# Editing a minibinder against a Thermus GNAT family acetyltransferase

Target, a GNAT family acetyltransferase from Thermus: MIRPLLPGGWETARALLQEANLPLEGLEAARLFLLEEEGHPLGLVGYEGYPPFALLRSLVVAKEFRGRGLGLRLLRFAINEVKSRGFKEAYALSQTISELLVREGFAEVPRQMAPPPLLASQEFQGACPASARLFRMVFEDET

Starting binder: MSMDEKLKKLYDKLSRHADANMDKKLEAIIEKYRKNPDKISFEEFKQMILEAFKEEYGLTEKEQKNVMKFLDEEFDEIFN

Computed backbone of the complex, before any changes:
Amino acid sequence: MIRPLLPGGWETARALLQEANLPLEGLEAARLFLLEEEGHPLGLVGYEGYPPFALLRSLVVAKEFRGRGLGLRLLRFAINEVKSRGFKEAYALSQTISELLVREGFAEVPRQMAPPPLLASQEFQGACPASARLFRMVFEDET
Amino acid sequence: MSMDEKLKKLYDKLSRHADANMDKKLEAIIEKYRKNPDKISFEEFKQMILEAFKEEYGLTEKEQKNVMKFLDEEFDEIFN
Repeated sequence: MIRPLLPGGWETARALLQEANLPLEGLEAARLFLLEEEGHPLGLVGYEGYPPFALLRSLVVAKEFRGRGLGLRLLRFAINEVKSRGFKEAYALSQTISELLVREGFAEVPRQMAPPPLLASQEFQGACPASARLFRMVFEDET
Repeated sequence: MSMDEKLKKLYDKLSRHADANMDKKLEAIIEKYRKNPDKISFEEFKQMILEAFKEEYGLTEKEQKNVMKFLDEEFDEIFN
């Protein structure tokens, strides 16, 4: 089950991110979602809202549970969540999950195409390496 | 601090733990309290919020306890 991180869940999210050497900077700006089964935390995903843009971040699967499609499950959940919130475009900075992003409909774009509001994020301010590639997904209007 | 400002602060704290669907439920609960503050006690208000989390996510007893502890702390801070 993937749910919003509930009150009292911060330590669990922090542990997952630290295991994967992912940045903790700027998480206070993110909405986080936890994948948990039988009381076991399996993964995390988040996004930061900069309307009309969402910045996906903090996609992680616990080391013991990698290779089971859980990263894809988390990514799809995050895409659906930001779409349901009315965001028009989703962005991600990535070094290691580029094939997963492209598979799900993201396209790599030059980093200078990043919308200016995203530049305020801690991900762009230095939490992600300057060499991380930028990916974009545009949501089409349903009308 | 006005009641409207207090309720906005409460909403901001709760929405950090909500998906899009839960946010709509929380807005409705807070609006119900705003319109009927003399008819809904703080304990009833906290219970309405807890029940929304339980219905949406199927909380364990530990999770219910954590949510209620969070609500007690935030209500004391905001409405004290």

All structures and binding effects described here, however plausible, were computed rather than measured.

## N66Y

The N66Y variant was predicted to leave the binder less able to bind the target. In the binder's fourth helix, N66 had only grazed target P7. The tyrosine rested against target G8, but binder R16 lost its packing against target E28, which may have outweighed the new contact. The starting design remained the template, the best design so far and the basis for further edits.

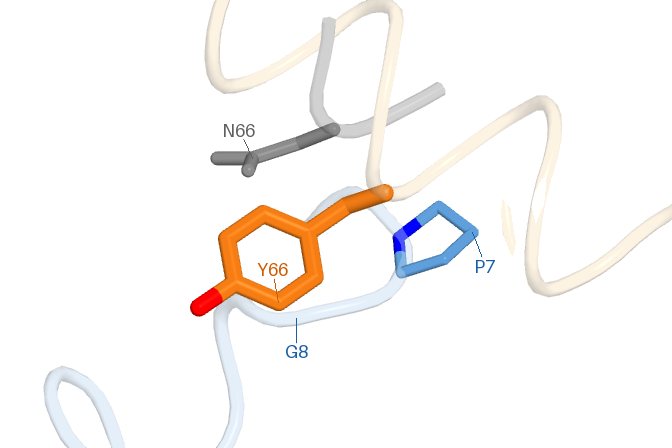
N66Y near target P7 and G8, with the old side chain gray, the new one orange and target residues blue. The close-ups each come from a single predicted structure, whose polar contacts are dashed; the text counts only contacts that most of the models share.

## F53Y

Relative to the template, F53Y barely altered the predicted association. In the third helix, F53 had leaned on target L6, and the tyrosine reached P7 as well. Binder L59 also met target L6, and binder F70 met target G8. The extra contacts brought no clear benefit, and the template stayed unchanged.

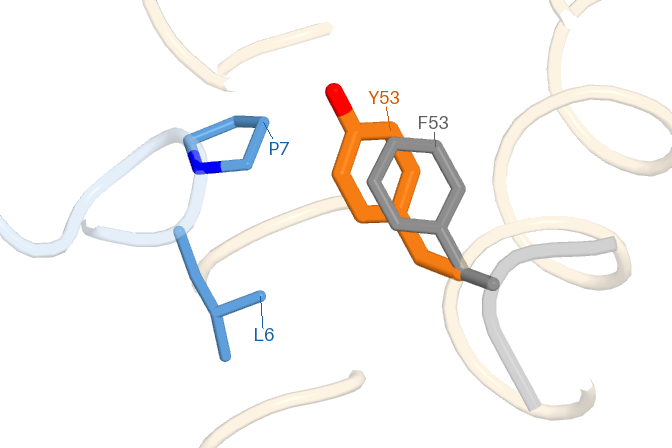
F53Y beside target L6 and P7.

## A18F and A20M

Together, A18F and A20M sharply reduced predicted binding. Loop residue A18 had made a backbone hydrogen bond to target R85. A20, in the second helix, had made one to target E81 while nestling against S84 and R85. The variant could not be placed reliably on the target. Larger side chains may have obstructed this close backbone approach, and the pair was discarded.

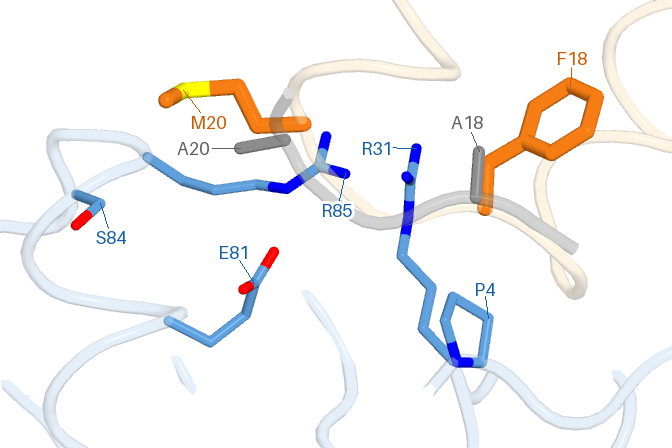
A18F and A20M with target P4, R31, E81, S84 and R85.

## D23E, F53Y and V67A

For the variant with D23E, F53Y and V67A, the computed affinity improved. In the second helix, E23 kept the aspartate's salt bridges to target R31 and R85, though not its packing against R85. Y53 again touched target L6 and P7, while A67, in the fourth helix, only brushed the P7 that valine had pressed against. The L59 and F70 contacts seen with F53Y returned, and binder H17 gained a hydrogen bond to the backbone of target L6.

Since F53Y alone had been neutral, the gain probably required at least one of the other edits. Glutamate's longer reach might have suited the arginines, but no variant isolated that effect. All three edits entered the template.

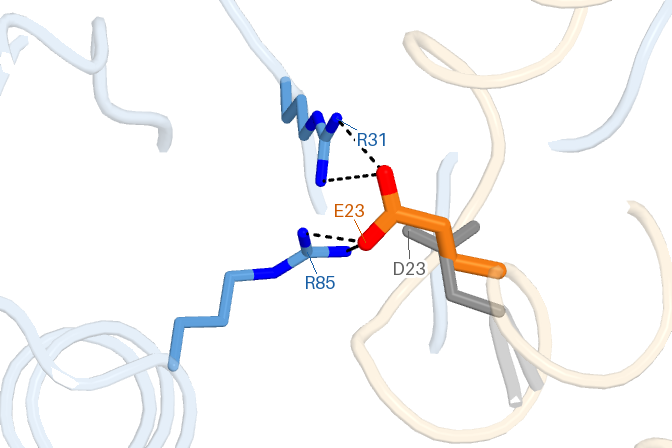
D23E with target R31 and R85.

## A18V, A20L and Y57F

My reading of A18V, A20L and Y57F was a large predicted loss in affinity. V18, like the template's alanine, merely skimmed the target. L20 lay against target S84 and R85 but lacked alanine's backbone hydrogen bond to E81. In the third helix, F57 kept tyrosine's contacts with target R3 and P4, and binder H17 newly touched target W10. Bulk at positions 18 and 20 was again a suspect, although the missing tyrosine hydroxyl could also have mattered. None of the edits was kept.

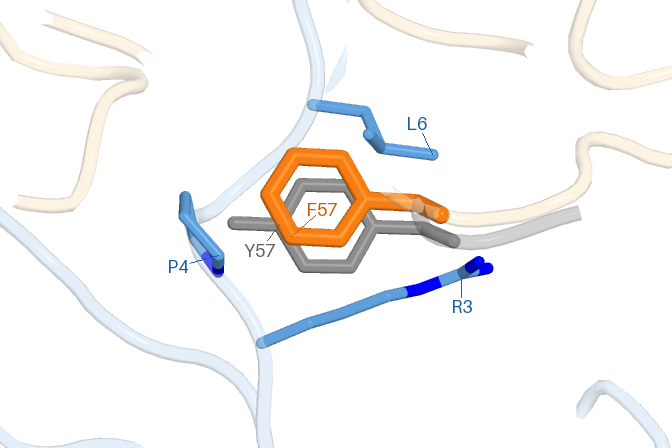
Y57F beside target R3, P4 and L6.

## Y57L

Y57L was a predicted step back from the template. Leucine traded the ring's packing against target R3 and P4 for a backbone hydrogen bond to R3 and contact with L6. Elsewhere, binder R16 lost its packing with target E28, H17 its hydrogen bond to target L6, and D19 its contact with target P4. The tyrosine may therefore have helped seat the wider interface, and it was retained.

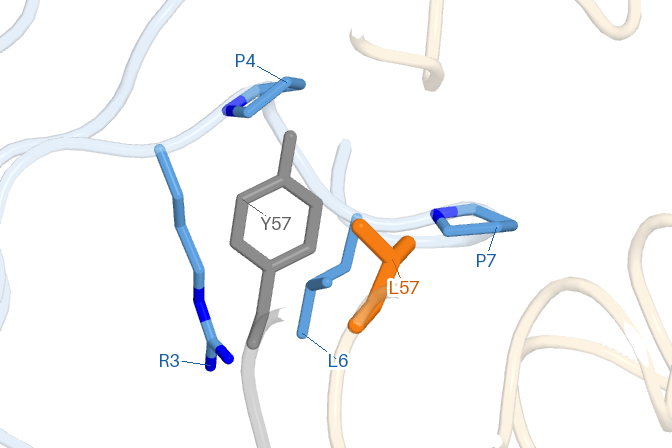
Y57L among target R3, P4, L6 and P7.

## R16M and L59M

The variant with R16M and L59M was expected to bind the target better. In the first helix, R16 had touched target E28 and hydrogen-bonded to its backbone, whereas methionine lay along A29, A30 and R31. M59, in a loop, preserved leucine's contact with target L6, while binder H17 lost its hydrogen bond to that residue.

An uncharged side chain plausibly suited the alanines and avoided placing a positive charge near R31, but the credit could not be divided between the edits. Both joined the template.

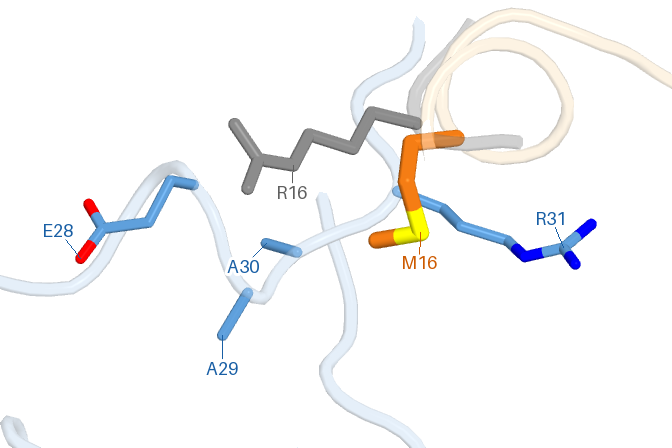
R16M along target E28, A29, A30 and R31.

## H17V, D19F and F70N

Relative to the template, H17V, D19F and F70N greatly weakened the modelled association, leaving no dependable bound arrangement. H17, in the first helix, had hydrogen-bonded to the backbone of target L5 and touched L6 and P7. Loop residue D19 had met target P4, and F70, in the fourth helix, had covered P7 and G8. Valine cannot form histidine's side-chain hydrogen bond, and asparagine lacks a broad nonpolar face, but any of the edits could have been responsible. All were dropped.

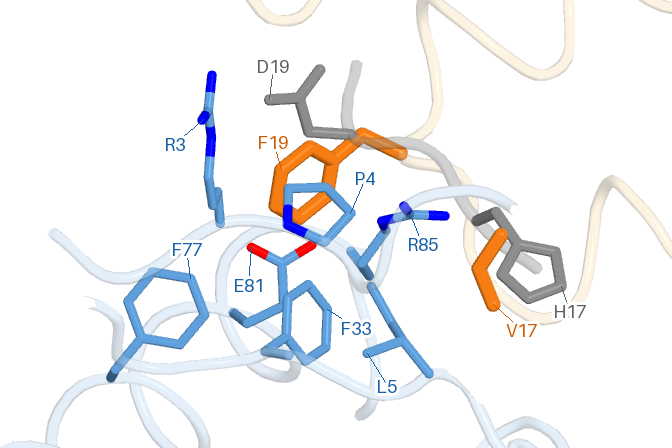
H17V and D19F with target R3, P4, L5, F33, F77, E81 and R85.

## M16L

In this binder, M16L left predicted binding essentially unchanged. Leucine made only glancing contact with target E28 through L32, where methionine had sat against A29 to R31, and binder A18 gained a backbone hydrogen bond to target R31. Position 16 apparently accepted either nonpolar side chain without needing a snug fit. The template kept methionine.

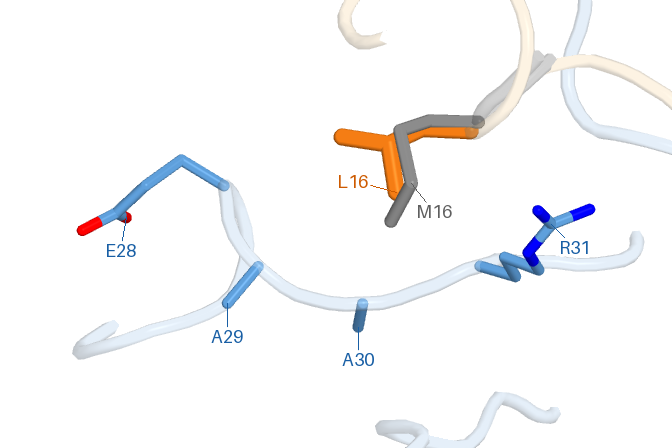
M16L beside target E28, A29, A30 and R31.

## M59Y

For the M59Y variant, the computed affinity fell steeply. Tyrosine touched target L6 just as methionine had, so the contacts did not explain the loss. A bulky, rigid ring may have fitted this binder loop less well than leucine or methionine. M59 stayed.

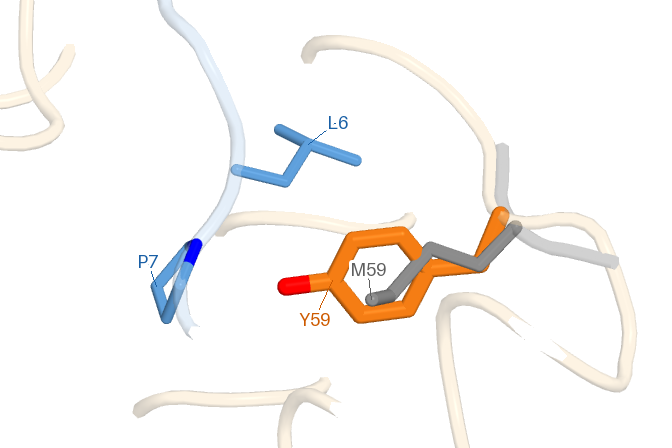
M59Y near target L6 and P7.

## D19M

I read D19M as a predicted gain in affinity. Aspartate had touched only target P4, while methionine extended from the loop to F33, F77 and E81 as well. Binder H17 gained contact with target W10 and A18 a backbone hydrogen bond to target R31, although Y53 lost its contact with target L6.

A long, flexible, nonpolar side chain probably suited the two phenylalanines, and removing a negative charge near E81 may also have helped. Because this edit was made alone, the gain belonged to it, and it entered the template.

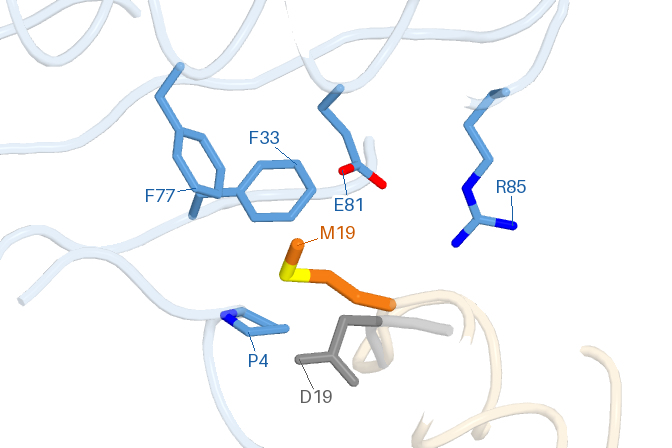
D19M among target P4, F33, F77, E81 and R85.

## M16R, M19S and E63D

The combination of M16R, M19S and E63D was a predicted regression from the template. R16 touched target A29 and hydrogen-bonded to its backbone, but gave up A30 and R31. Serine was too short to reach the target phenylalanines and only grazed P4 and R85. In the fourth helix, D63 kept contact with target L6 but lost glutamate's salt bridge to R3. Each change could have contributed, and none was adopted.

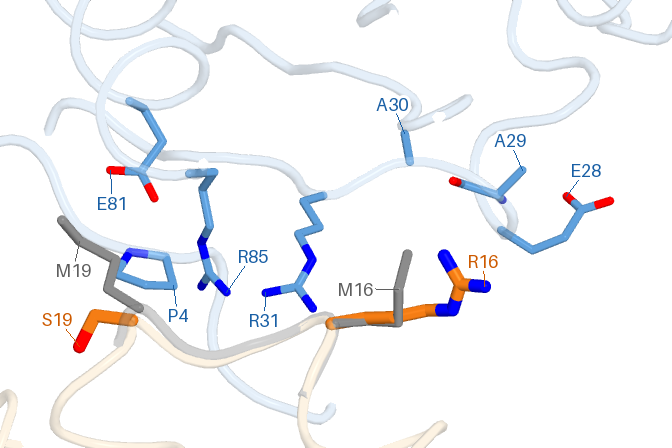
M16R and M19S with target P4, E28 to R31, E81 and R85.

## M16R, M19D and E63D

The variant with M16R, M19D and E63D was predicted to bind less well than the template. R16 again centred on target A29, and D19 touched only P4. D63 lost the bridge to target R3 while remaining near the like charge of E36. Binder Y53 regained target L6, and H17 lost target W10. Undoing the favorable D19M edit likely explained part of the decline, and the template was retained.

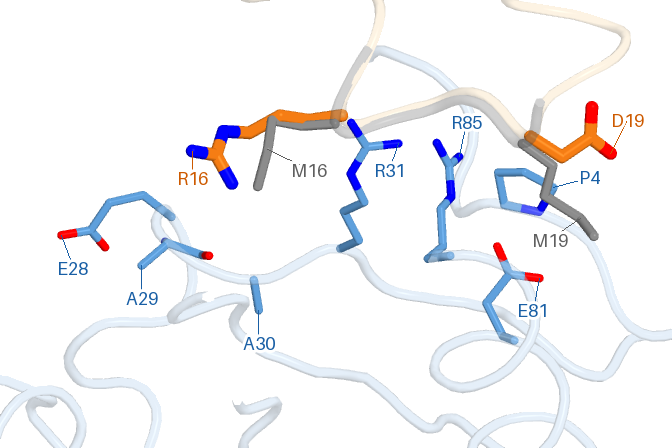
M16R and M19D with target P4, E28 to R31, E81 and R85.

## Y57F and M59V

Relative to the template, Y57F and M59V markedly weakened the predicted association. F57 preserved tyrosine's contacts with target R3, P4 and L6, but the shorter V59 scarcely reached L6. Binder A18 lost its hydrogen bond to target R31, and A67 its contact with target P7. Valine's short reach was one plausible cause, although Y57F had also featured in an earlier large loss. Neither edit was carried forward.

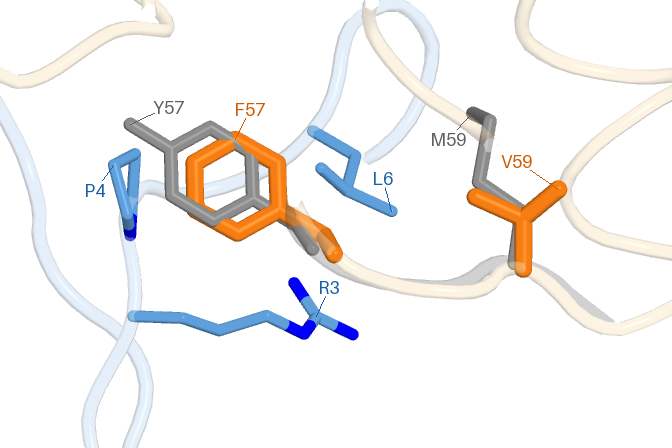
Y57F and M59V beside target R3, P4 and L6.

## E63R

In this binder, E63R severely reduced predicted binding, and no trustworthy complex emerged. E63 had formed a salt bridge with target R3 and leaned on L6, despite lying near the negatively charged E36. Arginine might have complemented E36, but it probably replaced attraction to R3 with repulsion. Glutamate stayed.

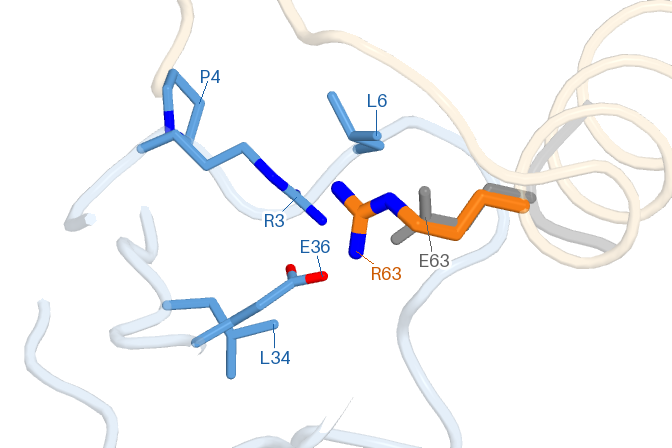
E63R laid onto the template's pose, near target R3, P4, L6, L34 and E36.

## E23G, Y57W and E63D

With E23G, Y57W and E63D, the modelled affinity declined sharply. Glycine abandoned the salt bridges to target R31 and R85 and may have loosened its helix. D63 again lost the bridge to target R3, and binder A18 lost its hydrogen bond to target R85. W57 kept tyrosine's contacts and added target M1. The lost charge pairs offered the likeliest explanation, though tryptophan's own effect was unresolved. The edits were set aside.

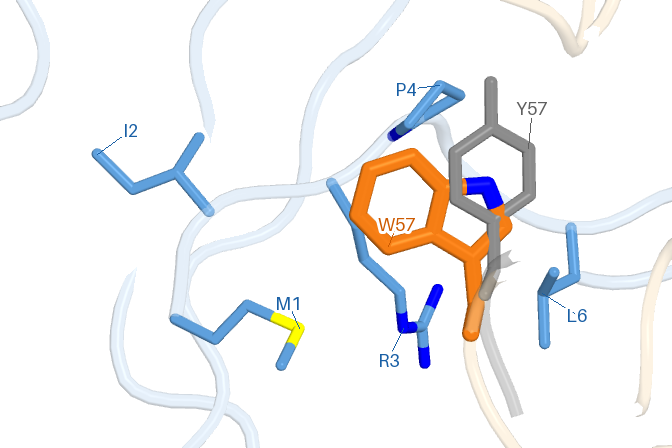
Y57W against target M1, I2, R3, P4 and L6.

## M59E and E63R

My assessment of M59E and E63R was a large predicted loss in affinity, with no credible binding arrangement. M59E put a charge where methionine had met the nonpolar target L6, and E63R reversed the charge facing target R3. Since E63R alone had been so damaging, the variant revealed little about M59E. Neither edit was kept.

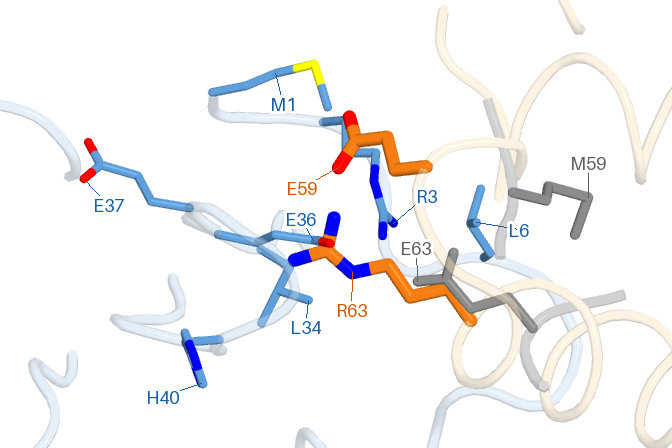
M59E and E63R laid onto the template's pose, near target R3, L6, L34 and E36.

## The resulting design

The best design carried R16M, D19M, D23E, F53Y, L59M and V67A. It was predicted to bind far better than the starting binder, with a confidently modelled interface.

Final binder: MSMDEKLKKLYDKLSMHAMANMEKKLEAIIEKYRKNPDKISFEEFKQMILEAYKEEYGMTEKEQKNAMKFLDEEFDEIFN

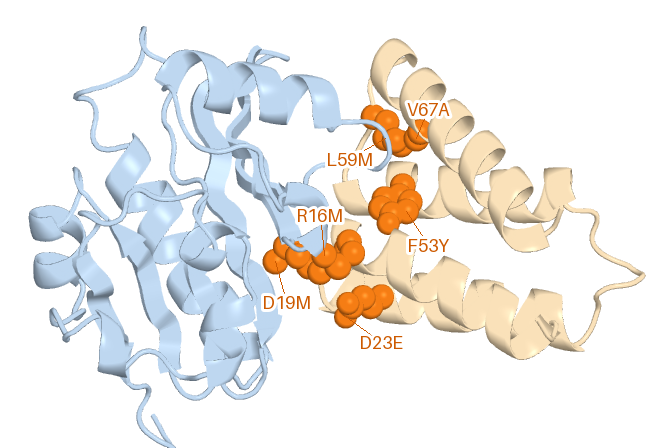
The whole final complex, with the target pale blue, the binder pale orange and side chains that differ from the start as orange spheres.

## What this target wants from a binder

The predictions favored nonpolar coverage of the target, flanked by acidic side chains paired with its arginines. The clearest gain came from methionine at binder position 19, reaching target P4, F33 and F77. Position 16 accepted methionine or leucine beside target A29 to R31. Glutamate at 63 paired with target R3, and glutamate at 23 with R31 and R85.

Along the target's P4 to G8 stretch, the favored design had tyrosine at binder position 57, methionine at 59, histidine at 17 and phenylalanine at 70, although the last two were never edited alone. Position 53 tolerated phenylalanine or tyrosine. Alanines at 18 and 20 seemed to let the binder's backbone approach the target closely.

The predictions argued most directly against arginine at 63, tyrosine at 59 or 66, and leucine at 57. Combined edits also cautioned against bulk at 18 and 20, short polar residues at 19, aspartate at 63, valine at 59 and removal of the acid at 23.